Design review of an antibody Fv against a FliG domain protein

The starting design was an antibody Fv, made of heavy chain (HC) and light chain (LC) variable domains, modelled against a flagellar motor switch protein FliG C-terminal domain-containing protein from Bacteriovoracales.

Target sequence: MENNANAENGIFINGKAQIIEMLKFMTAKERATLLKNVRMRNPSLAKELYAESITFETIYSLDQVDLAQIIQFVKGPIMGVALKTAPAEFQRKMLQSCPREYAEEAYTYLTKNLGGNEERDVTRAQKRVSDTIVALNNRGRISL

Starting design: VH: EVQLQESGPSLVKPSQTLSLTCSVTGDFSKKEAWSWIRKFPGNKLEYMGYISHDGDADYHPSLKSRISITRDTSKNQHYLQLSSVTTEDTATYYCANSKLAYWGEGTLVTVSA VL: DIVLTQSPATLSVTPGDSVSLSCRASQSVGNLLHWYQQKSHESPRLLIKYASQSVSGIPSRFSGSGSGTDFTLSINSVETEDFGMYFCQQEDLETTTFGGGTKLEIK

This is the structural model for those sequences.
Amino acid sequence: MENNANAENGIFINGKAQIIEMLKFMTAKERATLLKNVRMRNPSLAKELYAESITFETIYSLDQVDLAQIIQFVKGPIMGVALKTAPAEFQRKMLQSCPREYAEEAYTYLTKNLGGNEERDVTRAQKRVSDTIVALNNRGRISL
Amino acid sequence: EVQLQESGPSLVKPSQTLSLTCSVTGDFSKKEAWSWIRKFPGNKLEYMGYISHDGDADYHPSLKSRISITRDTSKNQHYLQLSSVTTEDTATYYCANSKLAYWGEGTLVTVSA
Amino acid sequence: DIVLTQSPATLSVTPGDSVSLSCRASQSVGNLLHWYQQKSHESPRLLIKYASQSVSGIPSRFSGSGSGTDFTLSINSVETEDFGMYFCQQEDLETTTFGGGTKLEIK
């Protein structure tokens, strides 16, 4: 038996990856329709696809009320690391929208040299933020 | 501004399924998620799980094998089912919103032979 | 996984006393800790959110402090309607847990 790194998901790898990419370019209505259809056949897959379609960049479109919810659940250091690849305009918007102590802590880590594994650390921090967005939306604390 | 009310049987036999309904009235967001909590004799509170606005549920790990939370959006109702109950499931059961700021009145369920 | 330990289990006081109730988390929860009151035959009532934030409709004699692992609910000049159970509750995005409670009773 050939050992593909995604052997248990091999049937769905191209389909799932393609669906995830499609979800990123769809309108909210189109995305809801696609996920509804998937949910009818495979609720677990629909949940996974929805979660994967939410990325760190989703934070750029959130208003101040929703950002205030997110910072309750994401520590300042983690947000600072996550923001390292964000546009300077958004970095400024985010830090100006936070309580002063949180913003200072986040800025410290935004400017901190993380060493040889910086890309991995940024990816992990951004995943924490996107997971927070998904969880808060599921709990009705923010609206996507 | 939102009101929650639990309903269902107050007595359930061991090994049966406990089934409760939460009815929601008043002014609330259609994006709201709803939670179930229980309080044991001796005042121990346990968070059981929630159901999201789009029907996804998430459960406390200790209950995952025998709990089901579902909803009927058209009736503004949410349902708790707990299978294979024992006397250790005797508790007051509450429904609440996701922030745990609005709670129902609670309903005592006794599991006894 | 997160265990909240409340102390004392019972606190006997006279109306007018000022008291502090402790909640300790087994690992840091940041400020994601909330306080509830539950009187006999009533549902839990949110008193303090996010460790120290006031809640509309809650008397100002209730206040919260702490962060990380050590949290305190303070009641400045206990009134007769304050007797009952007090719970701390933490949330993270995966779990929600409650402390074992502190019973506040008349001496």
């Amino acid at each position: 038996m050939e050992n593909n790194a995604n052997a248990e998901n091999g049937i769905f790898i191209n389909g799932k990856a393609q669906i995830i990419e499609m979800l990123k370019f769809m309108t909210a209505k189109e995305r809801a329709t696609l996920l509804k259809n998937v949910r009818m056949r495979n609720p677990s897959l629909a949940k996974e696809l929805y979660a994967e379609s939410i990325t760190f960049e989703t934070i750029y479109s959130l208003d101040q009320v929703d950002l205030a919810q997110i910072i309750q659940f994401v520590k300042g250091p983690i947000m600072g690391v996550a923001l390292k690849t964000a546009p300077a305009e958004f970095q400024r918007k985010m830090l100006q929208s936070c309580p002063r102590e949180y913003a200072e802590e986040a800025y410290t880590y935004l400017t901190k040299n993380l060493g040889g594994n910086e890309e991995r650390d940024v990816t992990r921090a951004q995943k924490r933020v996107s997971d927070t967005i998904v969880a808060l939306n599921n709990r009705g604390r923010i609206s996507l | 501004e939102v009101q929650l009310q639990e309903s269902g049987p107050s007595l359930v036999k061991p090994s049966q399924t406990l089934s409760l309904t939460c009815s929601v009235t008043g002014d609330f967001s259609k994006k709201e998620a709803w939670s179930w909590i229980r309080k044991f004799p001796g005042n121990k509170l346990e968070y059981m799980g929630y159901i999201s606005h789009d029907g996804d549920a998430d459960y406390h790990p200790s209950l995952k094998s025998r709990i089901s939370i579902t909803r009927d959006t058209s009736k503004n109702q949410h349902y708790l089912q707990l299978s294979s109950v024992t006397t250790e499931d005797t508790a007051t059961y509450y429904c609440a919103n996701s922030k745990l700021a609005y709670w129902g009145e609670g309903t005592l369920v006794t599991v006894s032979a | 996984d997160i265990v909240l330990t409340q102390s004392p289990a019972t606190l006997s006081v006279t109306p007018g006393d000022s008291v502090s109730l402790s909640c300790r988390a087994s690992q840091s929860v940041g400020n994601l800790l909330h306080w509830y009151q539950q009187k006999s035959h009533e549902s839990p009532r949110l008193l303090i959110k996010y460790a120290s934030q006031s809640v509309s409709g809650i008397p100002s004699r209730f206040s919260g402090s702490g962060s990380g692992t050590d949290f305190t609910l303070s009641i400045n000049s206990v009134e007769t309607e304050d007797f009952g159970m007090y719970f701390c509750q933490q949330e993270d995005l995966e779990t929600t847990t409650f402390g074992g409670g502190t019973k506040l009773e008349i001496k």

Residues are numbered sequentially along each chain, not by an antibody convention. The structures and outcomes here were all computed, so experiments might show different effects on binding.

The HC sat mainly against the end of the target sequence. HC Ala33 and Tyr50 rested on target Arg139, HC Ser52 on target Asn138, and HC Lys99 on target Arg141. HC Ser98 hydrogen-bonded to the backbone of target Arg139 and, through its own backbone, to Arg141, while HC Asp56 reached target Lys47. On the LC, Leu32, Glu91 and Leu93 gathered around target Phe73, and Tyr50 lay against target Gln72. LC Glu91 also formed a salt bridge with target Arg141, and LC Leu93 touched target Thr132 and Ala135.

The first candidate had leucine in place of LC Asp92, in CDR-L3, and ranked worse than the start. The aspartate had only grazed target Arg139, and the variant could not be placed on the target with confidence. A hydrophobic side chain may suit this position poorly, but so light a contact did not explain the result.

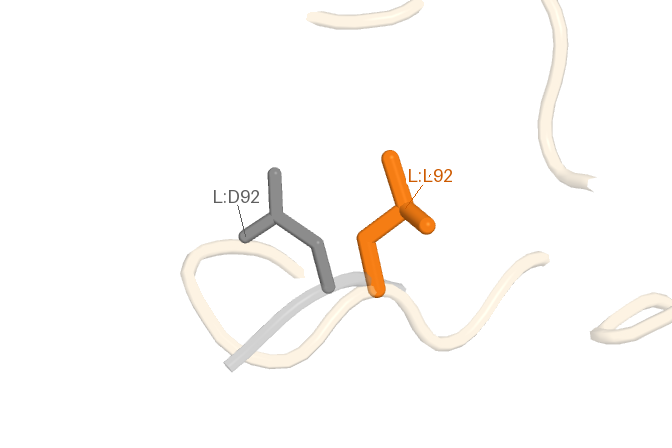
Leucine in place of LC Asp92, with the old side chain gray and the new one orange; target residues, blue in close-ups, are too distant to appear here. These views use one predicted model apiece and draw its polar contacts as dashes; the text counts only contacts that most of the models share.

With tyrosine in place of LC Glu91, in the same loop, the modelled interaction got weaker. Glutamate had touched target Phe73 and paired with target Arg141. No reliable pose emerged for the variant, but a neutral ring cannot form that salt bridge, and its loss was a plausible cost.

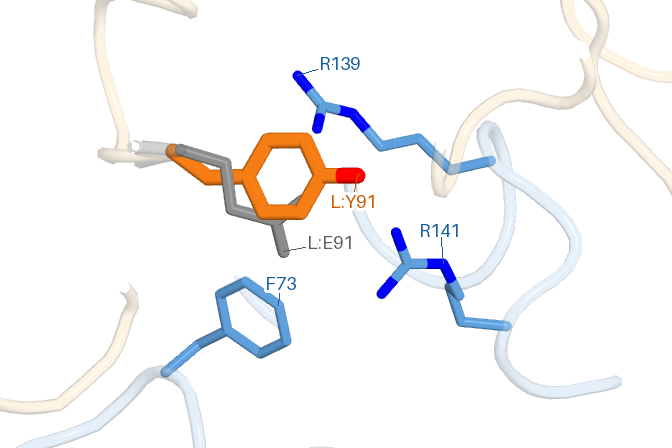
Tyrosine in place of LC Glu91, overlaid on the earlier pose, with target Phe73, Arg139 and Arg141.

Leucine in place of HC Asp54, in CDR-H2, together with aspartate in place of LC Gly30, in CDR-L1, was computed to be favorable. Neither original residue had made a steady target contact. HC Leu54 settled against target Tyr50 and hydrogen-bonded through its backbone to target Arg39, while LC Asp30 just reached target Lys75. HC Ala57 also gained a backbone hydrogen bond to target Lys47. Leucine suits an aromatic surface and aspartate suits a nearby lysine, so either could have helped. This candidate became the running best.

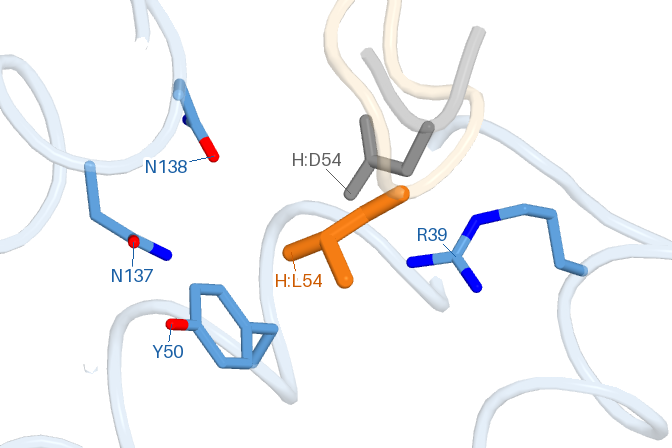
Leucine in place of HC Asp54, with target Arg39, Tyr50, Asn137 and Asn138.

Glutamate in place of HC Lys99, in CDR-H3, made the modelled interaction stronger. Lysine had lain against target Arg141 and hydrogen-bonded to the backbone of target Gly140. Glutamate kept only the Arg141 contact. Although no salt bridge appeared, exchanging a positive charge for a negative one beside arginine probably outweighed the lost bond. The substitution was carried forward.

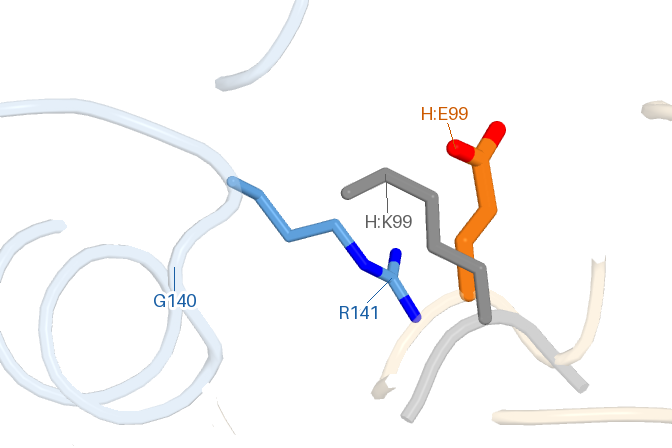
Glutamate in place of HC Lys99, with target Gly140 and Arg141.

Serine in place of HC Phe28, in CDR-H1, left the ranking about level. Neither residue engaged the target steadily. Backbone hydrogen bonds from HC Ala57 to target Lys47 and from LC Asp92 to target Arg139 disappeared without an evident penalty. The running best kept its phenylalanine.

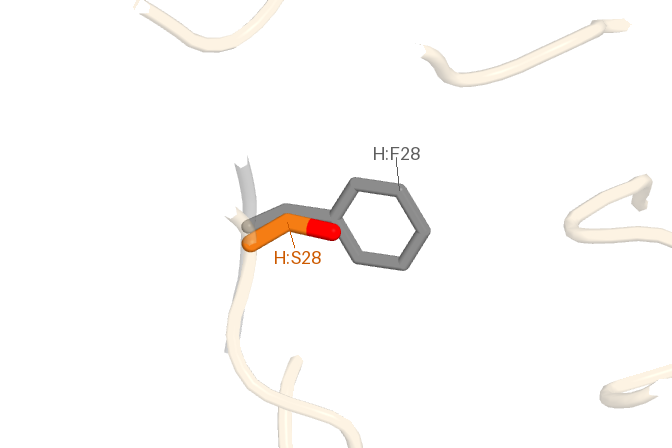
Serine in place of HC Phe28, with no target residue near enough to show.

A candidate with lysine in place of LC Leu93, in CDR-L3, was inferior by the score. Leucine had nestled against target Phe73, Thr132 and Ala135, with a backbone hydrogen bond to target Arg139. Lysine merely brushed Arg139. New contacts from LC Tyr50 to target Phe73 and LC Gln53 to target Gln72 did not compensate, which suggested that covering this largely nonpolar patch mattered.

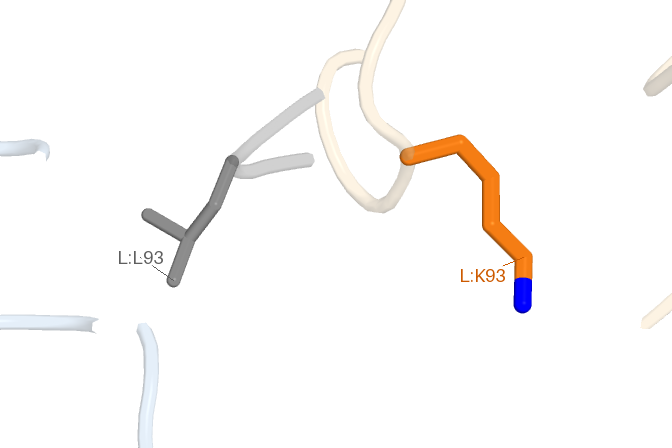
Lysine in place of LC Leu93, with the old binder overlaid on the new pose and no target residue in range.

The next candidate combined tryptophan in place of HC Lys31, tyrosine in place of HC Ser52 and glutamine in place of LC Asn31, and it ranked far worse. HC Lys31, in CDR-H1, had hydrogen-bonded to the backbone of target Leu144. HC Ser52, in CDR-H2, had rested on target Asn138, and LC Asn31, in CDR-L1, had skimmed target Gln72. The variant had no dependable pose. The new aromatic rings may have crowded the interface, though no single substitution could be blamed.

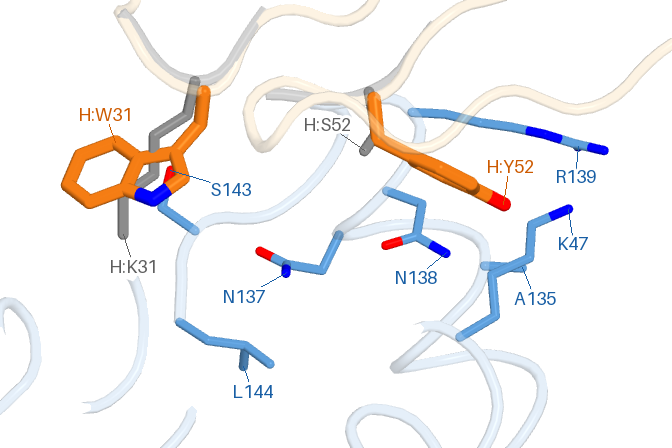
Tryptophan in place of HC Lys31 and tyrosine in place of HC Ser52, overlaid on the earlier pose, with target residues including Asn138, Arg139 and Leu144.

Aspartate in place of HC Glu32, glutamine in place of HC Asp56 and aspartate in place of LC Leu93 were together computed to be highly unfavorable. HC Glu32, in CDR-H1, had made only glancing contact with target Arg139 and Gly140. HC Asp56, in CDR-H2, had lain against target Arg39 and Lys47, forming a salt bridge with the arginine, and LC Leu93 had covered the target's Phe73 patch. The new pose was too uncertain to read. Removing a charge pair and putting a charge at a nonpolar contact could both have contributed.

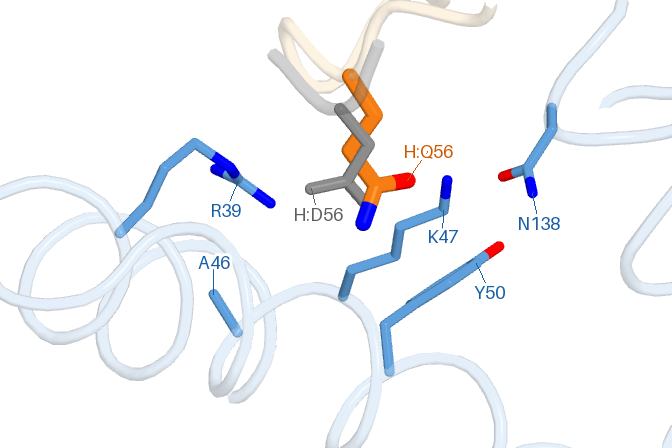
Glutamine in place of HC Asp56, with target residues including Arg39, Lys47 and Tyr50.

Tryptophan in place of LC Asp30 produced no appreciable change by the score. In the running best, the aspartate had by then formed a salt bridge with target Lys75. Tryptophan instead spread over target Gln72, Phe73, Val74 and Lys75, and LC Gln53 gained a hydrogen bond to Gln72. Broader packing apparently made an even trade for the charge pair, and aspartate stayed.

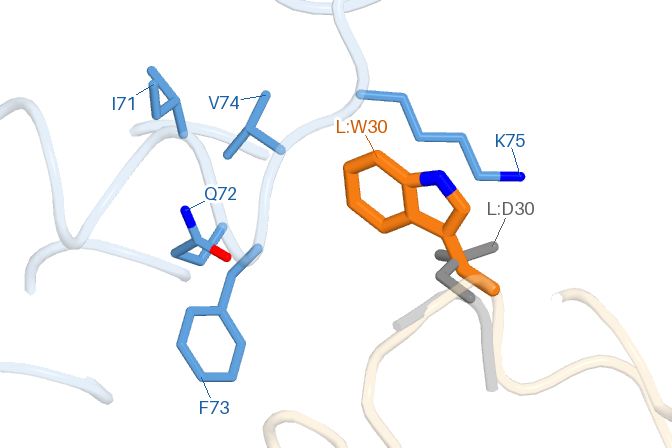
Tryptophan in place of LC Asp30, with target Ile71 through Lys75.

With leucine in place of LC Asp92 and phenylalanine in place of LC Leu93, the modelled interaction got much weaker. Both old residues had made backbone hydrogen bonds to target Arg139, and LC Leu93 had also supplied its nonpolar packing. Neither replacement held a steady contact, although LC Tyr50 reached target Phe73 and LC Gln53 bonded to target Gln72. Hydrophobic character alone seemed insufficient to hold this loop on the target. Since LC Leu92 had already been unfavorable by itself, the phenylalanine's share was unclear.

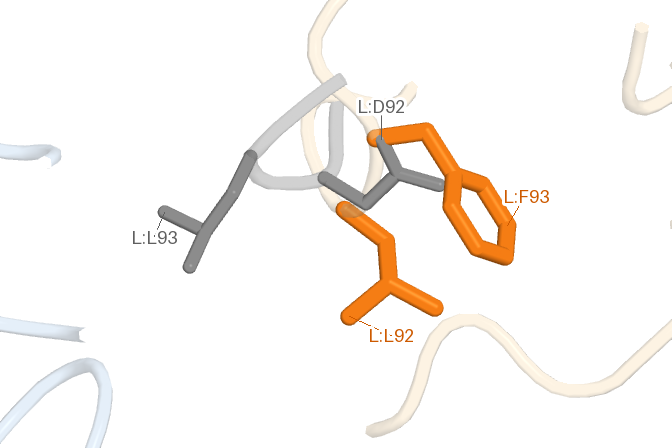
Phenylalanine in place of LC Leu93 and leucine in place of LC Asp92, with the old binder overlaid on the new pose and no target residue close enough to draw.

Serine in place of both LC Tyr50, in CDR-L2, and LC Leu93 ranked worse. Where the tyrosine had leaned on target Gln72, serine scarcely reached it, and LC Ser93 kept none of the leucine's contacts. The short side chains probably left too much target surface uncovered, but their effects were not separated.

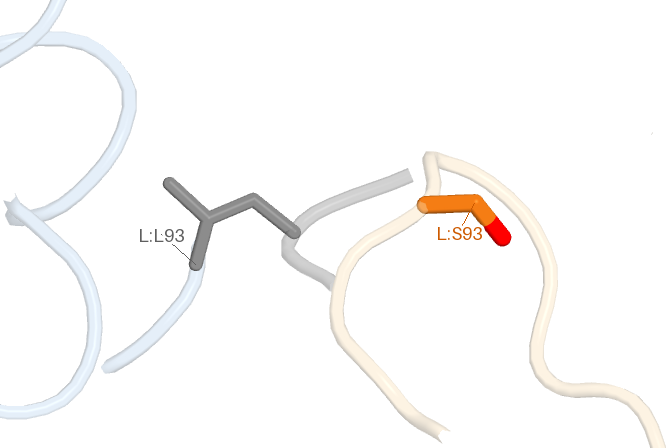
Serine in place of LC Leu93, with the old binder overlaid on the new pose and no target residue nearby.

Isoleucine in place of HC Ser52 was computed to be unfavorable. Serine had fitted against target Asn138, whereas isoleucine made only marginal contact with Asn138, Arg139 and Gly140. HC Ala33 lost target Arg139, and HC Asp56 and Ala57 lost target Lys47. Hydrogen bonds appeared from HC Glu99 to target Gln69 and from LC Gln53 to target Gln72. The pattern suggested that the larger, branched side chain had shifted the HC out of its close fit.

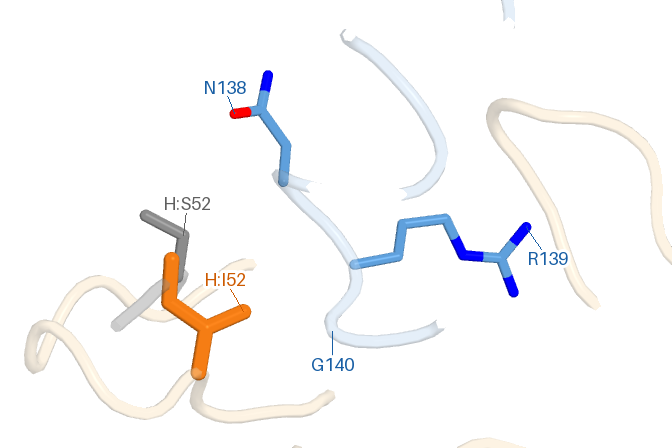
Isoleucine in place of HC Ser52, with target Asn138, Arg139 and Gly140.

Serine in place of LC Leu93, this time alone, was inferior by the score. The contacts with target Phe73, Thr132 and Ala135 vanished, as did the backbone hydrogen bonds from LC positions 92 and 93 to target Arg139. LC Tyr50 gained a contact with target Phe73, but it was not enough. The leucine seemed both to cover the patch and to position the neighboring backbone.

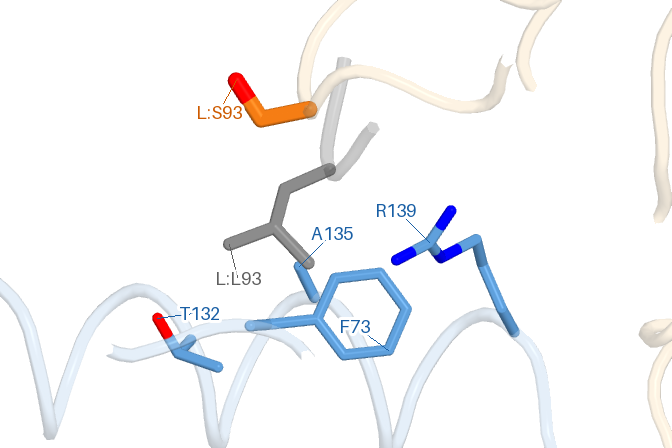
Serine in place of LC Leu93, with target Phe73, Thr132, Ala135 and Arg139.

Threonine in place of LC Asp92 ranked better and joined the running best. It preserved the backbone hydrogen bond to target Arg139, so that contact did not require a negative charge. Elsewhere, HC Ser98 gained a hydrogen bond to target Arg141, LC Asp30 settled against target Lys75, and LC Tyr50 met target Phe73, while LC Leu93 lost target Ala135. The benefit may have come from a small, neutral, polar residue letting the surrounding interface adjust.

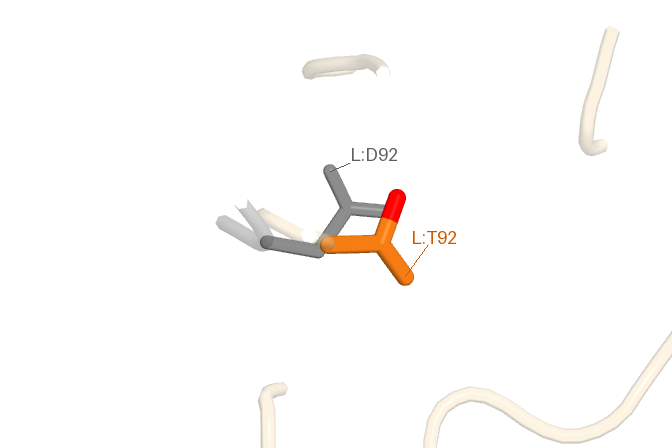
Threonine in place of LC Asp92, with no target residue within drawing distance.

A candidate with valine in place of HC Ala101, lysine in place of LC Asn31 and serine in place of LC Thr95 was superior by the score. These positions lay in CDR-H3, CDR-L1 and CDR-L3, respectively. Only LC Asn31 had touched the target, faintly at Gln72, and none of the new residues made a steady contact. The recently gained bond from HC Ser98 to target Arg141 was lost, along with a salt bridge from LC Glu91 and a backbone hydrogen bond from LC Leu93, both to target Arg139. The contacts did not explain the improvement. All three substitutions were carried forward.

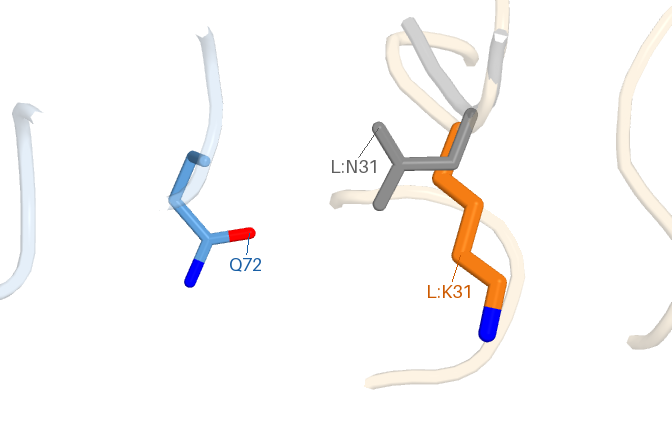
Lysine in place of LC Asn31, with target Gln72.

Alanine in place of HC Tyr50, in CDR-H2, with threonine in place of HC Ser98, in CDR-H3, weakened the modelled interaction. Tyrosine had covered target Asn138 and Arg139, but alanine hardly reached the latter. Serine had rested on target Arg139 and hydrogen-bonded to its backbone and to Arg141, whereas threonine bonded to the Gly140 backbone. HC Ala33 likewise moved from target Arg139 to Gly140, HC Lys31 moved from target Leu144 to Ser143, and LC Tyr50 gained a hydrogen bond to target Arg141. Together, the substitutions appeared to loosen the fit around Arg139.

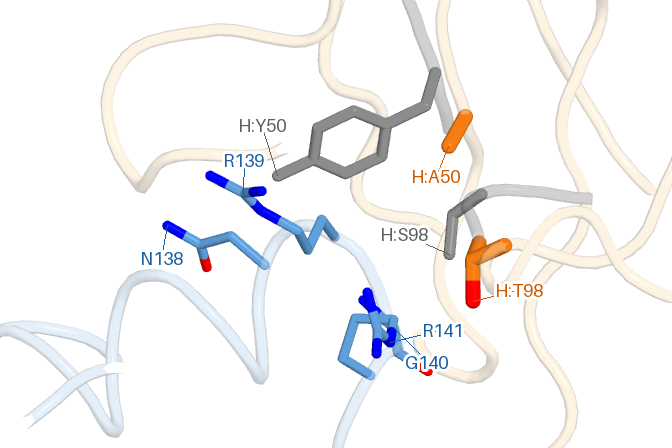
Threonine in place of HC Ser98 and alanine in place of HC Tyr50, with target Asn138 through Arg141.

Glutamate in place of HC Asp58, in CDR-H2, ranked about the same as the running best and was not kept. The longer side chain turned a faint contact with target Lys47 into a salt bridge. The cost of ordering and desolvating the charged groups may have offset the gain.

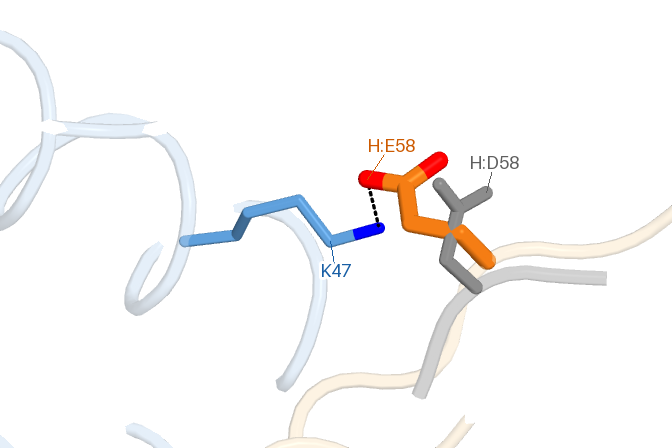
Glutamate in place of HC Asp58, with target Lys47.

The best design overall carried HC Leu54, Glu99 and Val101 with LC Asp30, Lys31, Thr92 and Ser95. It ranked far better than the start, and its interface was predicted with confidence.

Final design: VH: EVQLQESGPSLVKPSQTLSLTCSVTGDFSKKEAWSWIRKFPGNKLEYMGYISHLGDADYHPSLKSRISITRDTSKNQHYLQLSSVTTEDTATYYCANSELVYWGEGTLVTVSA VL: DIVLTQSPATLSVTPGDSVSLSCRASQSVDKLLHWYQQKSHESPRLLIKYASQSVSGIPSRFSGSGSGTDFTLSINSVETEDFGMYFCQQETLESTTFGGGTKLEIK

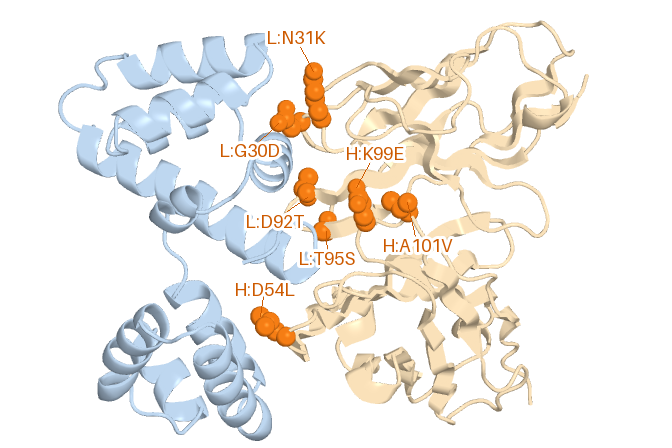
The whole final complex, with the target pale blue, the binder pale orange and the side chains that differ from the start as orange spheres.

The predictions favored a binder that fitted closely around target Asn138 to Arg141 while covering target Phe73. Around the first site, they favored keeping a small serine at HC 52 and the combination of HC Tyr50 and Ser98. At the second, they favored leucine at LC 93, accompanied by LC Leu32 and Tyr50. Threonine was preferred at LC 92, whose backbone bonded to target Arg139.

Acidic side chains suited the target's basic residues in these models, most clearly LC Glu91 and HC Glu99 beside target Arg141. Support for HC Asp56 near target Arg39 and Lys47, and for HC Leu54 on target Tyr50, came only from combined substitutions, and LC 30 accepted either aspartate or tryptophan. Extra contacts alone did not ensure a better rank. The predictions argued against lysine or serine at LC 93, leucine at LC 92, tyrosine at LC 91 and added bulk at HC 52.